# Designing a minibinder against a Pseudovibrio phosphotyrosine phosphatase

The surface this binder covers is made mostly of loops, together with a short stretch of helix and part of a strand, and it mixes nonpolar side chains with polar and charged ones. It belongs to the low molecular weight phosphotyrosine protein phosphatase of Pseudovibrio. The binder is a helical miniprotein of 68 residues.

Target sequence: MTMANILFVCVDNSFLSLIAEAYLNKTSMGELRAFSGGPLPREDMPALTKKVLFKNGMEEAGLHPKAWTIFSLPQAPQPDFVISLQPSSLLDKQPIWPGRAAKLNWHICIDDNMPRNIKEATDAFRKIKESIDLALSSKVFSGDSLSWRAAC

Starting binder sequence: SFEKLLKDLIKAVEEKFGVKVDSEKAIKFILESPRAKEAEEQLKALGEKQAEEALHLILSKKGFASAQ

Modelled complex:
């Protein structure tokens, strides 16, 4: 299996994409590498995000809201897949990714807002977990999927 | 200079992320990389906090940063 770099994006990289990064790295046990970013990164990780990470056994070390333009730097990891987690039009104006990354849309939530409370955050995490688990079981990130990059 | 910017950023990365960086090797790697001028422009455009995040990511992937 060829290891893939997976970049999860949302507008401010403060909850959905950070949680997705943490969960994929944990559940793939090092077979895949997940990252996250967004066009308008928040300054710090919100307390609610930290609470969800803690409740679900995920480390917050190394997680921080980041500008997605970091991944267009020549020395940065090159995304093989860029996965949009929100329907916001701000996510339509992505940087030019080196290596012709595949773009996927996993619109986890209808709106672009941060979850307001632990109940909404828990529901959002469940949807992220289900989407990642399905992608892994369906071999979306496997080497056999590399041929579809040429069609995009 | 870009070298001075990198030295300052590396110190900030070491403090913020609790890592030790081989500064000479890291700076040489970045300055000698293809499109180093593009990297300089992008790092300056990111602002200090995001440039620290970018540098930490790059250096960790390349093995120039290790936890203390």
């Amino acid at each position: 299996m060829t290891m893939a770099n997976i970049l999860f994006v949302c507008v401010d990289n403060s909850f959905l994409s950070l949680i997705a990064e943490a969960y994929l790295n944990k559940t793939s046990m090092g077979e895949l590498r997940a990252f996250s970013g967004g066009p308008l990164p928040r300054e710090d990780m919100p307390a609610l995000t930290k609470k969800v990470l803690f409740k679900n056994g995920m480390e917050e070390a190394g997680l921080h809201p980041k500008a997605w333009t970091i991944f267009s730097l020549p020395q940065a990891p090159q995304p093989d897949f860029v996965i949009s987690l929100q329907p916001s039009s701000l996510l339509d104006k992505q940087p030019i990714w080196p290596g012709r990354a595949a773009k996927l849309n996993w619109h986890i939530c209808i709106d672009d807002n941060m979850p307001r409370n632990i109940k909404e955050a828990t529901d959002a995490f469940r949807k992220i977990k289900e989407s990642i688990d399905l992608a892994l079981s369906s071999k979306v990130f496997s080497g056999d999927s590399l041929s579809w990059r040429a069609a995009c | 200079s870009f070298e001075k910017l990198l030295k300052d950023l590396i110190k900030a990365v070491e403090e913020k992320f609790g890592v030790k960086v081989d500064s000479e090797k890291a700076i040489k790697f970045i300055l000698e990389s293809p499109r180093a001028k593009e990297a300089e422009e992008q790092l300056k455009a990111l602002g200090e906090k995001q440039a620290e995040e970018a540098l930490h990511l790059i250096l960790s992937k390349k093995g120039f940063a290790s936890a203390q």

All structures and outcomes here are computed predictions, and none has been tested in the lab. Each variant is built on the best design so far and compared with it.

1. The first variant changes E to Y at position 53, in binder helix 4, and predicted binding is greatly enhanced. The glutamate rests against target H64, while the tyrosine reaches both H64 and K66. An aromatic ring probably offers a broader surface to the histidine and the lysine's hydrocarbon stem. Although binder A39 loses contact with target P74, Y53 is carried forward.

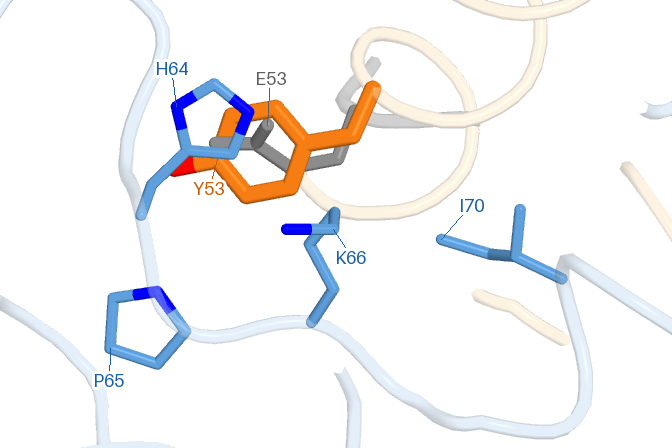
E to Y at position 53, with the old side chain in gray, the new one in orange and target H64, P65, K66 and I70 in blue. Dashes in these pictures mark polar contacts in a single prediction; the text goes by what most predictions agree on, which may be fewer bonds.

2. Swapped into the best design so far, S to L at position 33 impairs predicted binding. This loop serine hydrogen-bonds to target Q75. Leucine still touches Q75, but its side chain cannot form that bond, and binder F29 loses its own contact with Q75. A purely nonpolar group seems a poorer partner for the glutamine, and the serine stays.

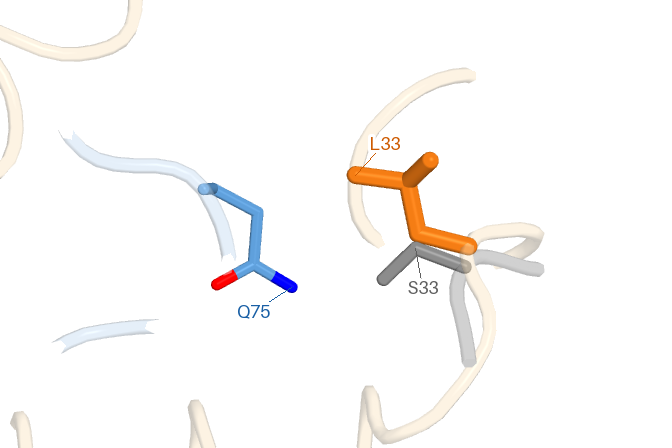
S to L at position 33, beside target Q75.

3. With K to R at position 49, in helix 4, the modelled interaction is essentially unaffected. Both side chains form salt bridges with target E43 and D44 and hydrogen-bond to the E43 backbone. Arginine adds some packing against E43 to no clear benefit, so the lysine remains.

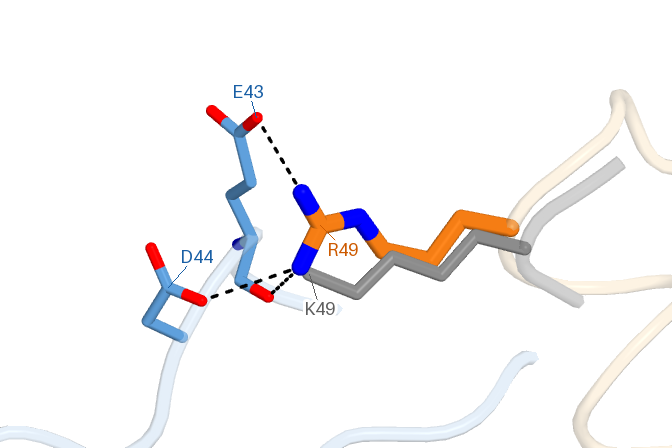
K to R at position 49, with target E43 and D44.

4. With K to N at position 49, the predicted grip on the target loosens. Short, neutral asparagine gives up the lysine's links to target E43 and D44 and finds no lasting replacement. Together with the arginine result, this suggests that the acidic loop calls for a long, positively charged side chain. K49 is kept.

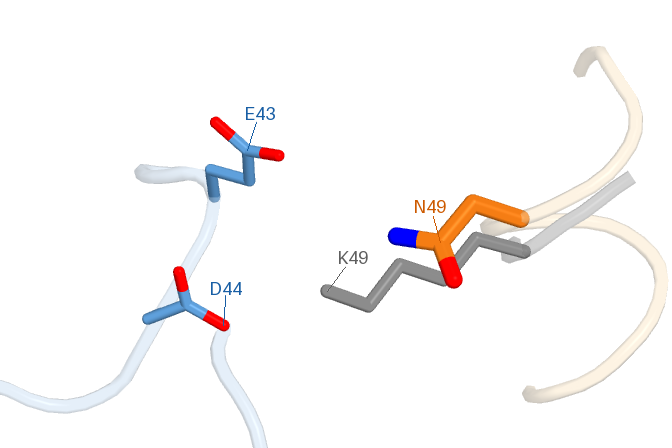
K to N at position 49, with target E43 and D44.

5. Next is L to I at position 57, in helix 4, and the computed verdict is a gain. Leucine lies against target F35 and F71, and isoleucine keeps those partners while adding K66 and P77. The side chains are the same size, so the advantage probably comes from shape, with isoleucine branching closer to the backbone. I57 joins the design.

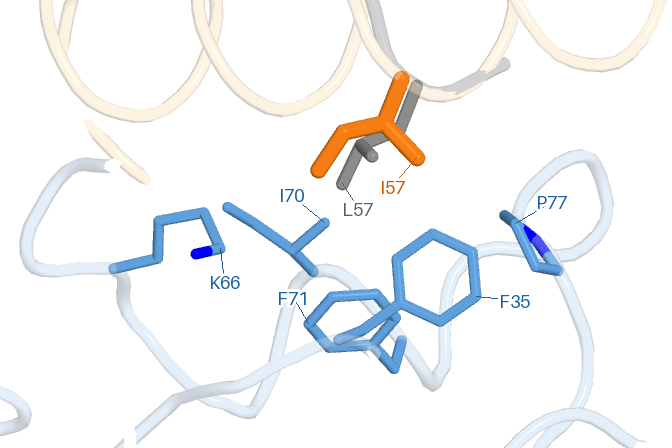
L to I at position 57, among target F35, K66, I70, F71 and P77.

6. This variant combines Q to T at position 42, L to V at position 43 and A to T at position 54; predicted binding is greatly diminished. Beforehand, Q42 and L43 in helix 3 meet target L73, and A54 in helix 4 meets target I70. The variant cannot be placed reliably on the target, so contacts cannot show which substitution is responsible. None is kept.

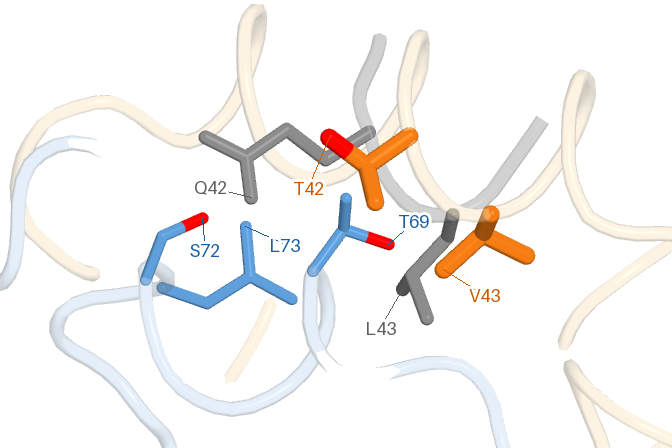
Q to T at position 42 and L to V at position 43, near target T69, S72 and L73.

7. Introduced into the best design so far, I to T at position 57 severely impairs modelled binding. Of the isoleucine's target partners, F35, K66, F71 and P77, threonine retains only F71. Binder helix 3 also loses contacts with target L73 and I70. A smaller, polar side chain apparently cannot cover this largely nonpolar patch, even with similar branching. I57 stays.

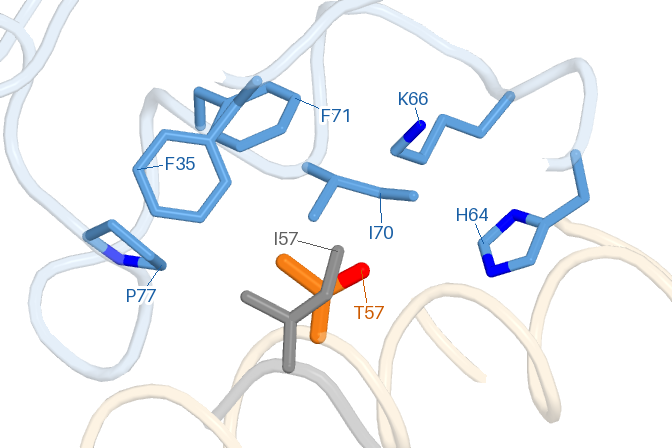
I to T at position 57, with target F35, K66, F71 and P77 among the residues shown.

8. With Q to L at position 42, the predicted interaction suffers badly. Leucine still leans on target L73, but the glutamine's hydrogen bond to the L73 backbone disappears and the binder shifts on the target. In this design the amide may help to position helix 3, which a hydrocarbon of similar size does less well. Q42 is retained.

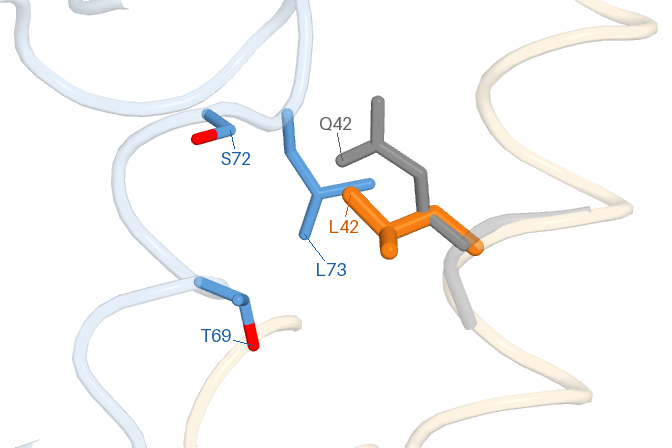
Q to L at position 42, near target T69, S72 and L73.

9. With S to H at position 33, the computed grip tightens. The serine's hydrogen bond to target Q75 gives way to packing against P74 and Q75, and the backbone of binder I30 gains a hydrogen bond to Q75. Unlike leucine, histidine seems to extend the contact while leaving the glutamine with a polar partner. H33 is carried forward.

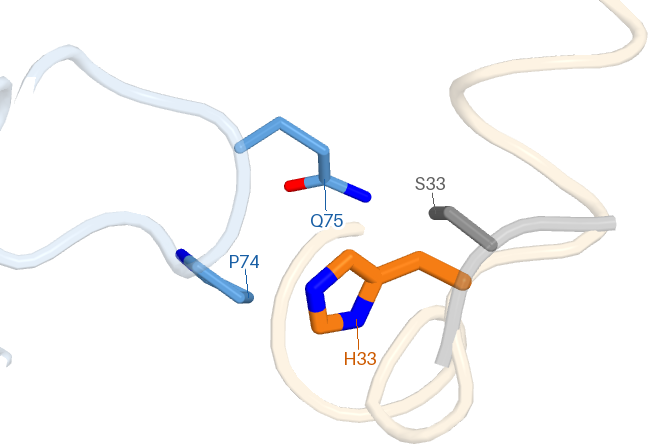
S to H at position 33, beside target P74 and Q75.

10. For A to L at position 39, in helix 3, the predicted verdict is a loss. Alanine touches target P74, whereas leucine meets L73 and Q75. Binder H33 gains a hydrogen bond to Q75, but I30 loses its own, and Q42 loses its bonds to target S72 and the L73 backbone. In this setting, the extra bulk may disturb more than it adds. The substitution is set aside.

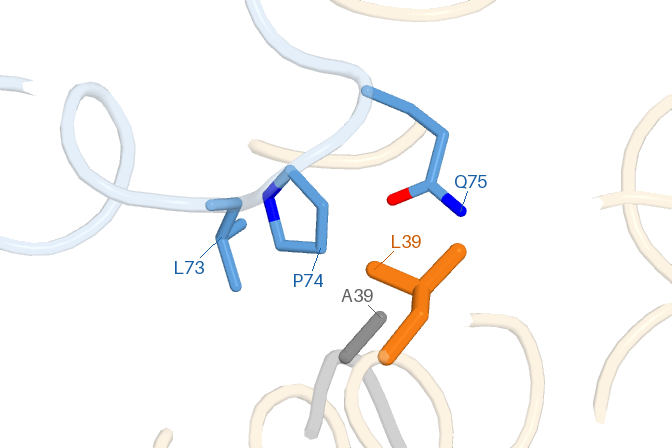
A to L at position 39, with target L73, P74 and Q75.

11. This variant has I to A at position 58, in helix 4, and expected binding is diminished. Isoleucine spans target Q75 and A76, while alanine reaches only Q75. Binder Q42, Q50 and K61 also lose contacts with target S72, P65 and F35, respectively. The larger side chain probably helps seat the helix against the loop, and it stays.

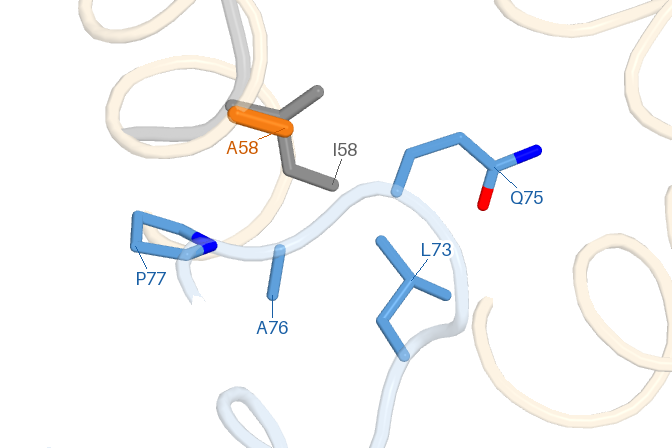
I to A at position 58, with target L73, Q75, A76 and P77.

12. Swapped in together, I to F at position 30, H to S at position 33 and Y to N at position 53 impair predicted binding. F30, in helix 2, packs against target Q75 in place of a backbone hydrogen bond, and S33 bonds to Q75 but leaves P74. N53 hydrogen-bonds to target H64 but misses K66, while binder Q42 and Q50 lose hydrogen bonds. Removing the rings at 33 and 53 plausibly contributes, though the effects cannot be separated. The variant is dropped.

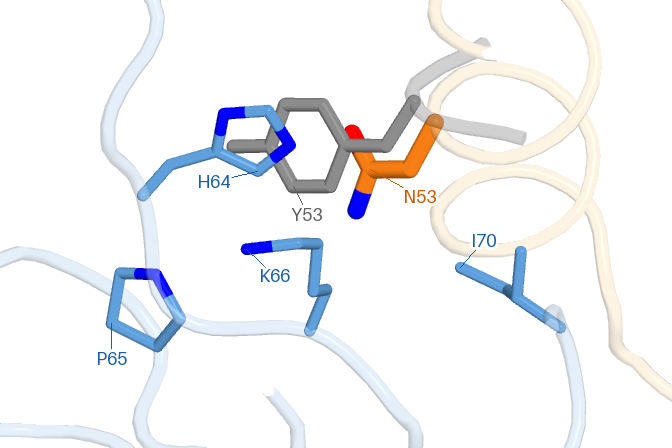
Y to N at position 53, with target H64, P65, K66 and I70.

13. With L to F at position 46, in helix 3, the modelled interaction suffers. Leucine contacts target I70, and phenylalanine extends this to T69 and L73. However, binder Q42 loses its bond to the L73 backbone, Q50 its packing against target A67, and Y53 its contact with target K66. The ring appears to gain surface at its neighbours' expense, and L46 remains.

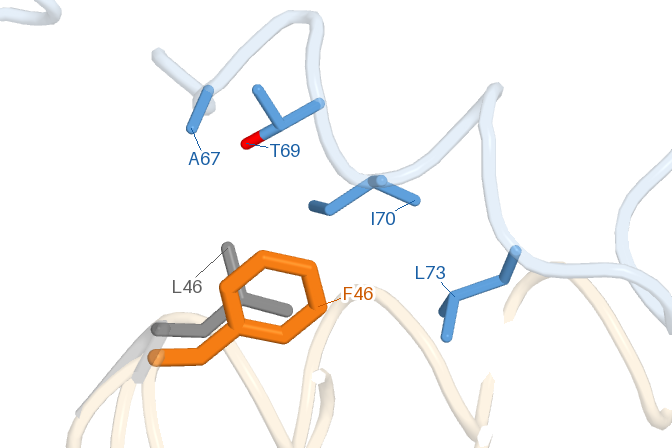
L to F at position 46, with target A67, T69, I70 and L73.

14. With H to S at position 33, A to L at position 39 and K to H at position 62, the predicted grip tightens. In helix 4, K62 has no lasting target contact, whereas H62 hydrogen-bonds to the backbone of target Q75. L39 covers target L73 as well as P74, and S33 touches only Q75. Binder F17 and E38 gain contacts with target G62 and P74, respectively, and K61 bonds to the target A76 backbone, while I30 and Q42 lose their hydrogen bonds. Since L39 alone is unfavourable, context seems to matter, and no single substitution can take the credit. All three are carried forward.

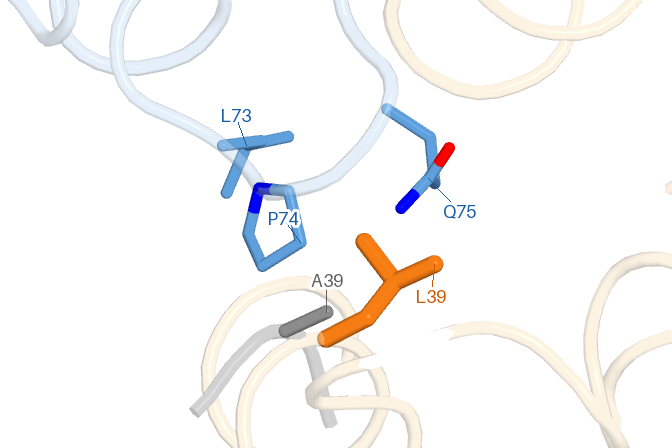
A to L at position 39, beside target L73, P74 and Q75.

15. Next is H to Q at position 62, and the computed verdict is a loss. Glutamine only grazes target Q75, where histidine bonds to the backbone. Binder S33 trades packing for a hydrogen bond to Q75, and F17 loses target G62. The less flexible histidine may hold its donor in place better than glutamine or lysine can. H62 stays.

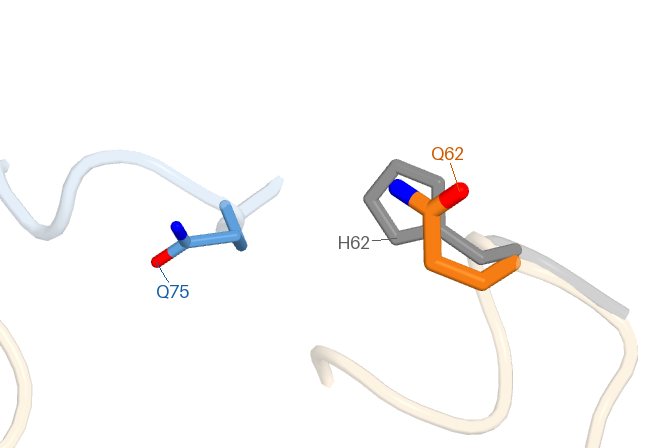
H to Q at position 62, beside target Q75.

16. This variant changes A to L at position 54, and predicted binding is greatly diminished. The alanine's methyl group sits against target I70, and with leucine no dependable arrangement of the complex emerges. The likeliest explanation is that helix 4 lies too close to the target here to admit a bulky side chain. A54 is kept.

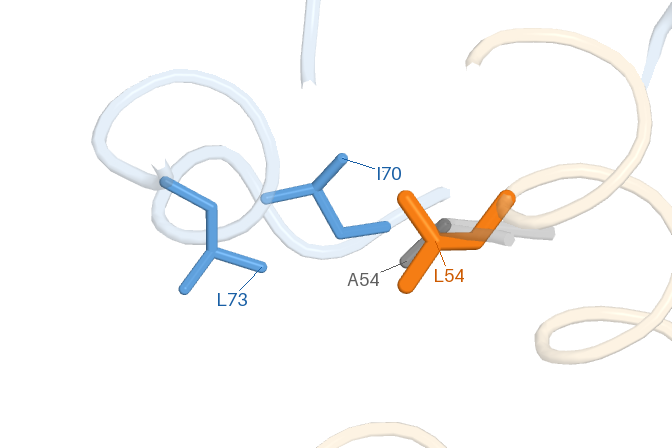
A to L at position 54, with target I70 and L73.

17. Tried again in the updated best design so far, L to F at position 46 does not appreciably alter predicted binding. The ring again adds target T69 and L73 to I70, while binder P34 gains a backbone hydrogen bond to target Q75 and K49 packs against target E43. The earlier penalty may be missing partly because the bond from Q42 to the L73 backbone is already gone. With no clear gain, L46 stays.

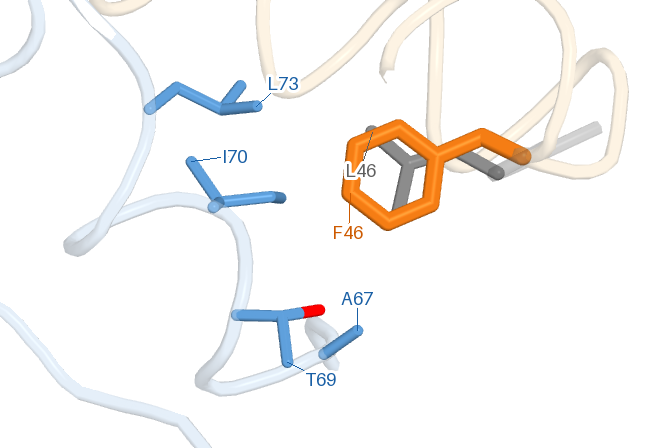
L to F at position 46, near target A67, T69, I70 and L73.

18. With E to K at position 3, R to K at position 35 and K to W at position 61, the modelled interaction is about the same. Position 3, in helix 1, makes no persistent contact either way, and loop position 35 keeps touching target P74. W61, in helix 4, retains target P77 and reaches target N5, R33 and F35, but gives up A76. Binder F17 and L46 also lose contacts, so gains and losses may cancel. None of the substitutions is adopted.

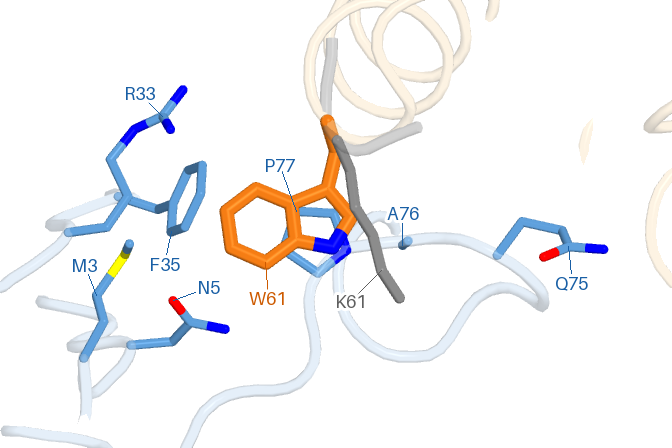
K to W at position 61, with target N5, R33, F35, A76 and P77 among the residues shown.

19. With E to G at position 38, A to E at position 54 and I to M at position 58, the predicted grip loosens sharply. Beforehand, E38 in helix 3 touches target P74, A54 meets I70, and I58 meets Q75 and A76. The variant has no trustworthy placement on the target. Crowding at 54 would fit the other substitutions there, but glycine may also weaken helix 3, and the cause is not isolated. The variant is discarded.

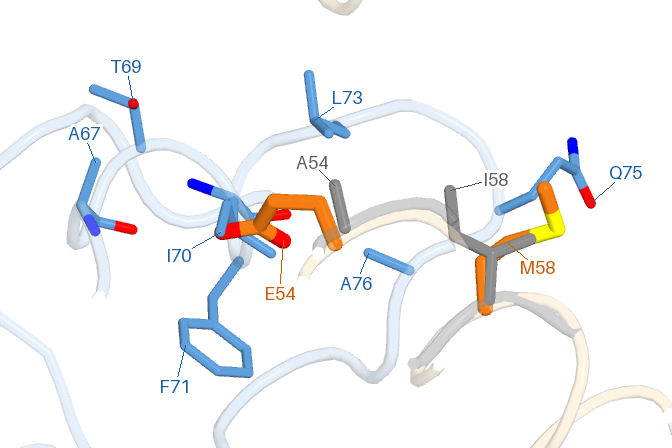
A to E at position 54 and I to M at position 58, laid onto the earlier design's pose, near target I70, F71, L73, Q75 and A76.

The best design overall is variant 14, which is predicted to bind far better than the start. It carries A to L at position 39, E to Y at position 53, L to I at position 57 and K to H at position 62.

Final binder sequence: SFEKLLKDLIKAVEEKFGVKVDSEKAIKFILESPRAKELEEQLKALGEKQAEYALHIILSKHGFASAQ

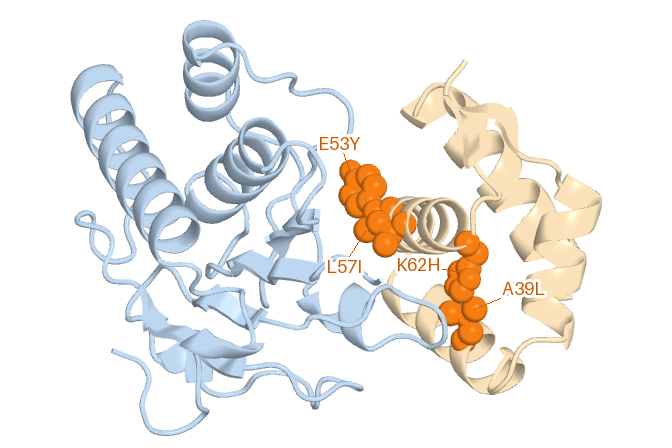
The final complex, with the target in pale blue, the binder in pale orange and the side chains that differ from the start as orange spheres.

Against this target, the predictions favour an interface carried mainly by binder helix 4. They prefer a long, positive side chain at 49 for target E43 and D44, tyrosine at 53 against H64 and K66, and a small alanine at 54 against I70. Isoleucine suits 57, over target F71 and P77, and 58, along Q75 and A76. Binder Q50, K61 and H62 supply hydrogen bonds to the target backbone, with histidine preferred over glutamine at 62.

Helix 3 covers the surface around target L73. Here the predictions favour glutamine over leucine at 42, find leucine sufficient at 46, and support leucine at 39 only alongside S33 and H62. They argue against added bulk at 54, smaller side chains at 57 or 58, a short neutral residue at 49, and leucine at 33.